The target was UPF0102 protein SAMN04515692_1176 from Actinomycetes.

Target sequence: MALKDELGRRGEQVAADWLQEQGYALIDRNWRCPSGELDLVLRDGCTMVFAEVKTRSSLAFGHPFEAITAEKAARLRRLAAAWCHERGPGSVEVRIDAIAVTDAWTDRPVVEHLKGIV

Starting minibinder sequence: SKELRRLASKLDPESGRDVMEFYEEQRRKYPEKEEILEQALIEMVESALEGDFDSVEMLLGFLIHMFGRKATIGLAEAMKRVRAQQ

All structures and binding outcomes here were predicted in silico, with a model scoring each interface, and none was measured.

In round 1, the binder mutation R83H ranked about the same as the starting design, which remained the template. R83, in helix 5, had no stable contact with the target, whereas the histidine lay against target F61. Binder H65 also gained a hydrogen bond to the backbone of target W105, while binder S55 lost contact with target K4. These changes may have been minor or may have offset one another.

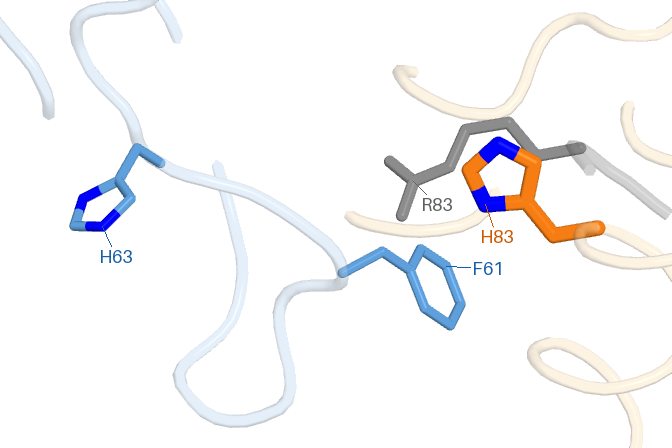
Binder mutation R83H near target F61 and H63, with the old side chain in gray, the new one in orange and target residues in blue. These views use one predicted model apiece and draw its polar contacts as dashes; the text goes by what most predictions agree on, which may be fewer bonds.

Round 2 tested L60F in helix 4, and predicted binding was essentially unchanged. The leucine had only grazed target S57, and the larger phenylalanine reached target A60 in the same loop. Elsewhere, binder Q39 met target L3, and binder S55 again lost target K4. The extra nonpolar surface brought no evident net gain, and the mutation was not retained.

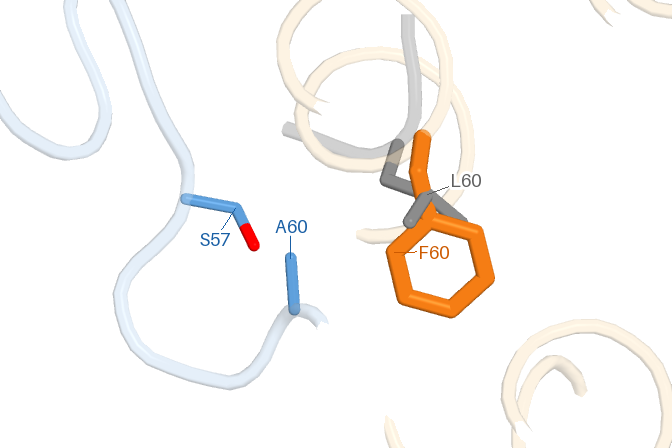
Binder mutation L60F with target S57 and A60.

In round 3, M58F ranked far worse than the template. The methionine, in helix 4, had fitted against K4, L7 and G8 of a target helix and T55 of a target strand. With phenylalanine, the binder could not be placed reliably on the target. A rigid aromatic ring was plausibly too bulky for a site to which flexible methionine could adapt, and the template was kept.

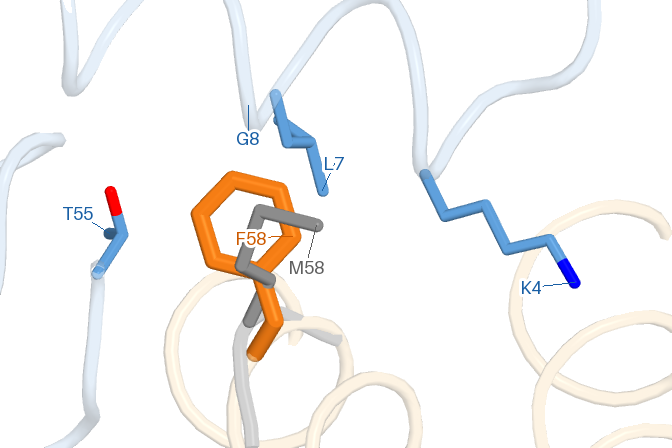
Binder mutation M58F with target K4, L7, G8 and T55.

In round 4, M58I outperformed the template in silico. Isoleucine kept the contacts with target L7 and T55 but gave up those with K4 and G8, and neighboring binder E57 gained a hydrogen bond to target S57. A shorter, branched side chain may have preserved the useful hydrophobic contact while letting helix 4 settle more comfortably against the target. This variant became the template.

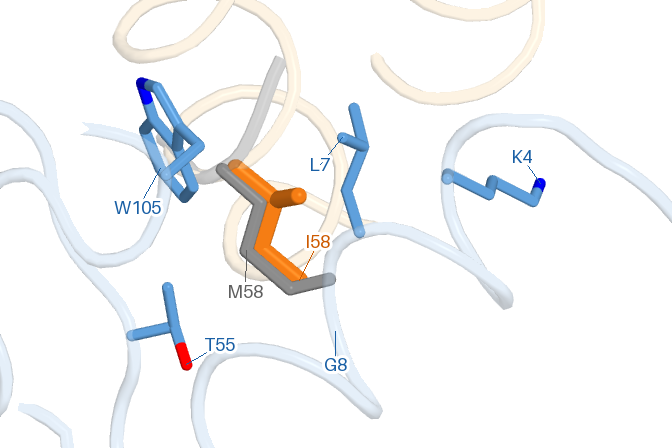
Binder mutation M58I with target K4, L7, G8, T55 and W105.

Round 5 introduced R83L, which was neutral by the score. Like the earlier histidine, leucine rested on target F61, where the arginine had lacked a steady partner. Hydrogen bonds from binder S47 to target K4 and from binder E57 to target S57 were lost. Neither replacement at position 83 had turned contact with the aromatic ring into a better rank, and the arginine stayed.

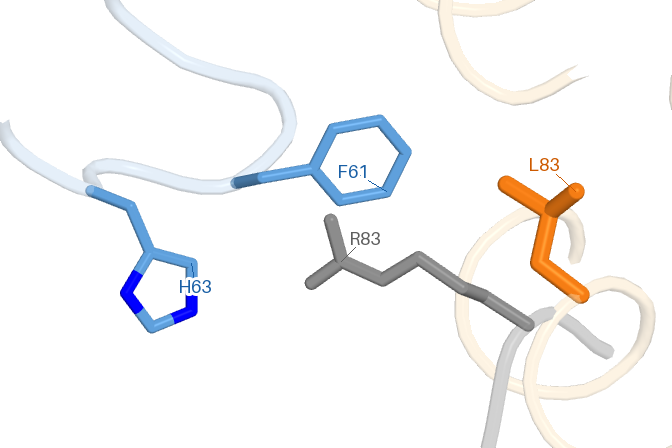
Binder mutation R83L with target F61 and H63.

In round 6, G61D in helix 4 was predicted to improve binding greatly. The glycine had offered only a backbone hydrogen bond to target W105. Aspartate instead lay against target T55 and S57 and hydrogen-bonded to the backbone of target A104. Binder I58 gained contact with target G8 and binder L60 with target F61, while binder F62 lost target L3.

The new carboxylate sat close to target D103, a pairing of like charges that would ordinarily be unfavorable. Filling the space left by glycine and engaging the loop backbone apparently outweighed that cost. G61D joined M58I in the template.

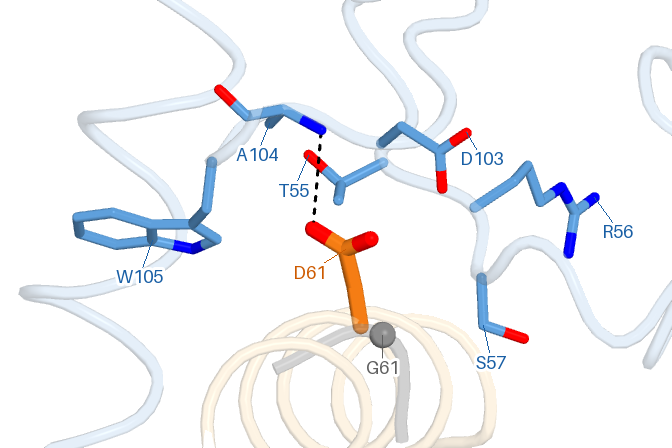
Binder mutation G61D with target T55, R56, S57, D103, A104 and W105.

Round 7 combined E57T/H65L/R69L and was far inferior by the score. In the template, binder E57 touched target R56 and F61 and hydrogen-bonded to both the backbone and side chain of target S57. Binder H65 leaned on target W105, and binder R69, in helix 5, contacted target L59 and the backbone of target S58. The variant yielded no dependable binding geometry and was dropped. Loss of polar contacts was a reasonable explanation, although no single mutation could be blamed.

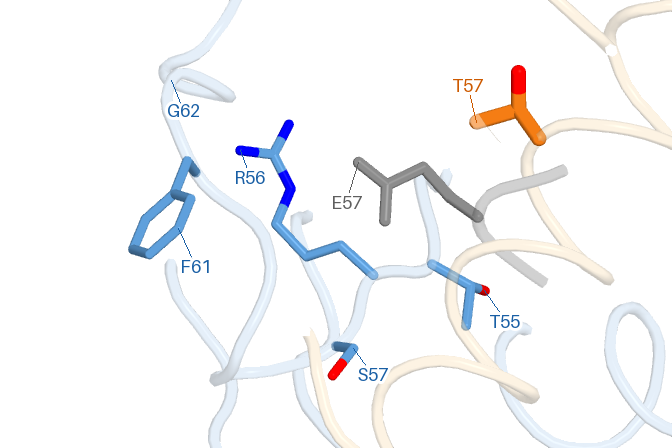
Binder mutation E57T with target T55, R56, S57, F61 and G62.

In round 8, E43Y/H65R/R69W underperformed severely in silico. Binder E43, in helix 3, had contacted target A2 and L3 and hydrogen-bonded to the backbone of target L3 and K4, a role suited to a carboxylate near the start of a helix. The other two mutations again replaced the partners of target W105, S58 and L59. The modelled complex was too uncertain to show which of the larger side chains was poorly tolerated, and none was retained.

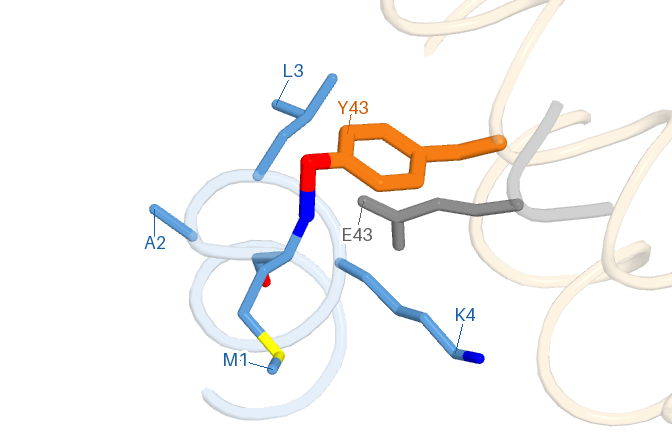
Binder mutation E43Y with target M1, A2, L3 and K4.

Round 9 tested Q39F/D52E/I58N, which was computed to be strongly unfavorable. Binder Q39 in helix 3 had touched target L3, binder D52 in a loop had skimmed target K4, and binder I58 had nestled against target L7, G8 and T55. No trustworthy arrangement emerged for the variant, so the template stood. Placing a polar amide against the largely nonpolar site at target L7 may have been costly, but that effect was not isolated.

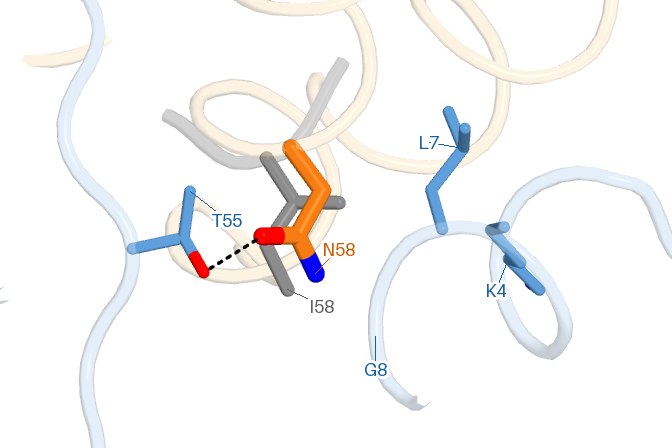
Binder mutation I58N with target K4, L7, G8 and T55.

In round 10, F53S/R69D/A76M ranked far below the template. Serine at binder position 53, in helix 4, lost the phenylalanine's contact with target F61. In helix 5, D69 lacked the arginine's hydrogen bond to the backbone of target S58 and scarcely reached target L59, and M76 met target A60 where alanine had met L59. Binder E57 also lost target R56 and its hydrogen bonds to target S57.

New contacts from binder D61 to target R56 and from binder F62 to target L3 evidently did not compensate. Together, the mutations appeared to loosen the hold on the target loop from S57 to F61, and they were discarded.

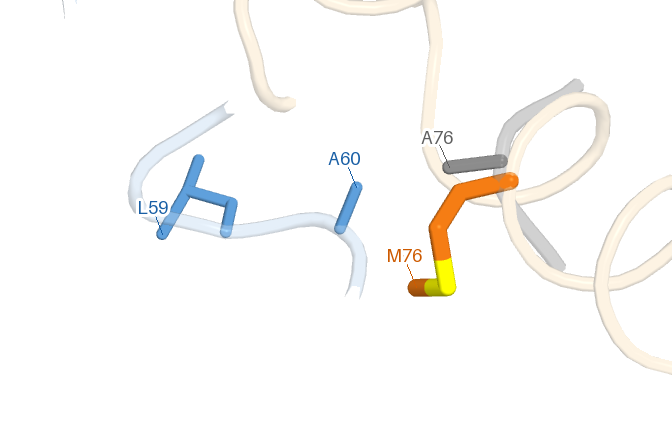
Binder mutation A76M with target L59 and A60.

Round 11, E57Y/I58H/I64F, was predicted to impair binding sharply. All three mutations put rings on helix 4, replacing the hydrogen-bonding partner of target S57, the aliphatic partner of target L7, G8 and T55, and an isoleucine adjoining target L59. The variant had no well-defined position on the target and was set aside. Crowding would be consistent with M58F, but the individual effects could not be separated.

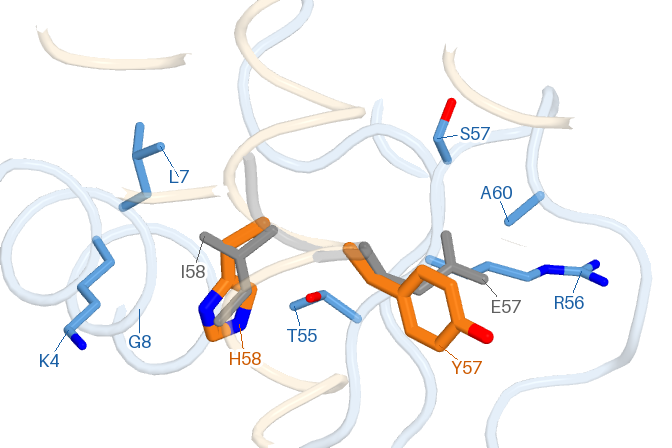
Binder mutations E57Y/I58H with target K4, L7, G8, T55, R56, S57 and A60.

Round 12, E43S/M44L/I58V, was superior to the template by the score. Valine preserved the isoleucine's contacts with target L7, G8 and T55 with less bulk. In helix 3, S43 gave up the glutamate's hydrogen bonds to the target backbone and only brushed target K4, while position 44 had no persistent target contact before or after. Binder D52 gained a salt bridge to target K4, whereas binder Q39, S47 and L60 lost their links to target L3, K4 and F61, respectively.

The compact valine or the new salt bridge may have helped, but no one mutation could be credited. The E43 hydrogen bonds were dispensable, at least in this combination. All three mutations entered the template.

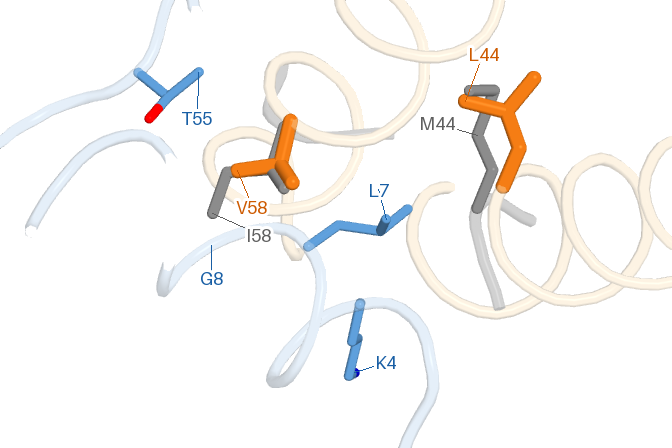
Binder mutations M44L/I58V with target K4, L7, G8 and T55.

In round 13, S55K in helix 4 ranked much worse. The lysine kept the serine's contact with target K4 and added a salt bridge to target D5, but the bridge from binder D52 to target K4 disappeared. Binder R83 also exchanged a hydrogen bond to the backbone of target F61 for a salt bridge with target E66. A positive charge beside target K4 may have disturbed that lysine's pairing with the binder's acidic residues. Serine was kept.

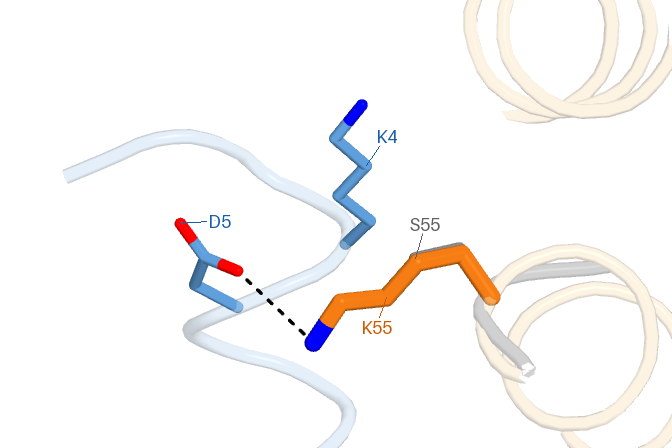
Binder mutation S55K with target K4 and D5.

Round 14 examined D61N, which underperformed in silico by a wide margin. Asparagine, similar in size but uncharged, still touched target T55 and S57, yet lost the contact with target D103 and the hydrogen bonds to the backbone of target D103 and A104. This suggested that the carboxylate's strength as a hydrogen-bond acceptor mattered more than relief of the nearby charge repulsion. The template retained aspartate.

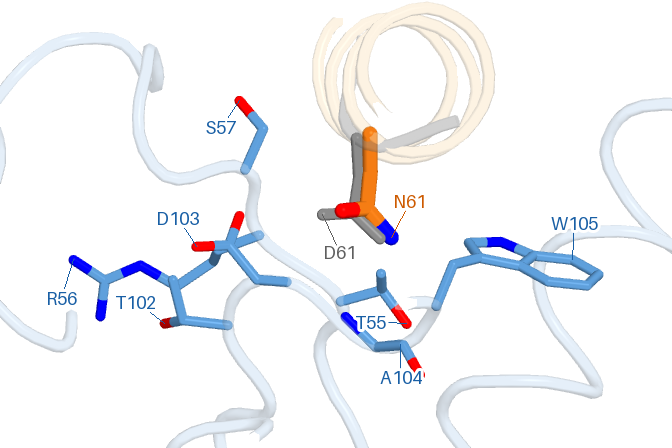
Binder mutation D61N with target T55 to S57 and T102 to W105.

In round 15, F53L/F62M/K80Q was computed to be highly unfavorable. Binder L53 did not maintain the phenylalanine's contact with target F61, and binder M62 kept target L7 but lost target W105. Q80, in helix 5, still met target F61 as the lysine had. Binder E57 and R83 each lost an interaction with target F61, and binder D54 lost packing against target K54, although binder L59 gained target L7 and binder H65 bonded to the backbone of target W105. Removing the two aromatic rings from helix 4 was a likely but unproven cause, and the variant was not adopted.

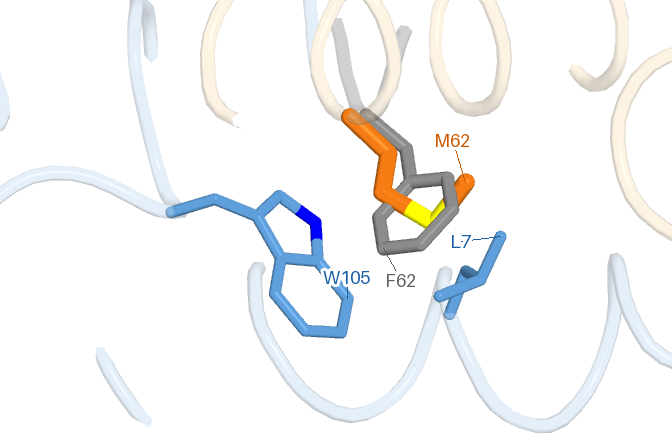
Binder mutation F62M with target L7 and W105.

In round 16, D61R was far inferior to the template by the score. The aspartate had fitted among target T55, S57 and D103 and bonded to the backbone of target D103 and A104, whereas the arginine variant gave no reliable complex. Although opposite in charge to target D103, arginine was probably too long for the site and could not accept hydrogen bonds as aspartate does. The template was unchanged.

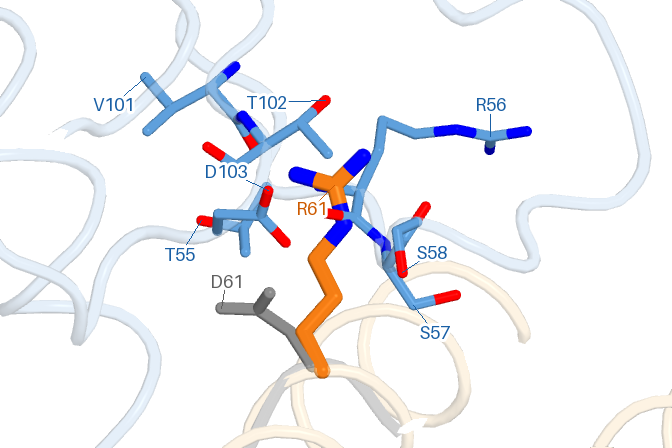
Binder mutation D61R, overlaid on the template's pose, with target T55 to S58 and V101 to D103.

The best design overall was the round 12 variant, carrying E43S/M44L/M58V/G61D relative to the start. It ranked far better than the starting design, and its interface was predicted with confidence.

Final sequence: SKELRRLASKLDPESGRDVMEFYEEQRRKYPEKEEILEQALISLVESALEGDFDSVEVLLDFLIHMFGRKATIGLAEAMKRVRAQQ

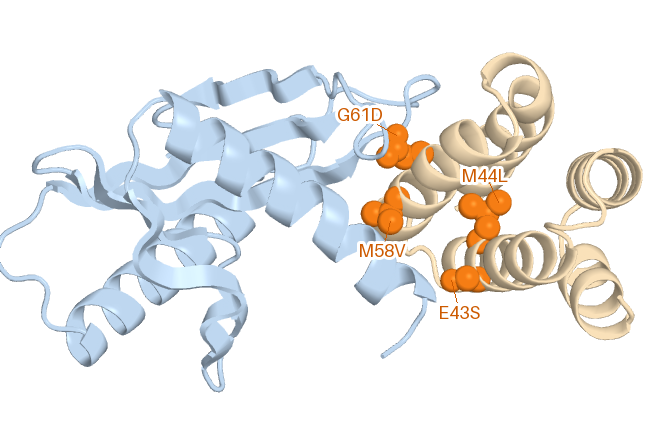
The final complex, with the target in pale blue, the binder in pale orange and side chains that differ from the start as orange spheres.

The predictions favored an interface centered on binder helix 4, with the clearest evidence at positions 58 and 61. Position 58 was best served by a compact, branched aliphatic residue, isoleucine or valine, against target L7, G8 and T55. Position 61 favored aspartate over glycine, asparagine and arginine, apparently for its hydrogen bonds to the backbone of target D103 and A104.

Other preferences rested on modelled contacts and combined mutations, and were less certain. Aromatic binder F53 and F62 met target F61 and W105, respectively, with binder H65 also on W105. Binder E57 and R69 supplied hydrogen bonds to the target loop from S57 to F61. Binder I64, T72, I73 and A76 surrounded target L59, and binder M79, K80 and R83 covered target F61. Acidic binder E50 and D52 paired with target K4, and binder D54 with target K54.

The predictions disfavored phenylalanine at binder position 58, lysine at 55, and combinations that put polar residues at 58, removed the aromatic contacts or replaced E57 or R69. Added contacts from binder positions 60 and 83 brought no predicted gain.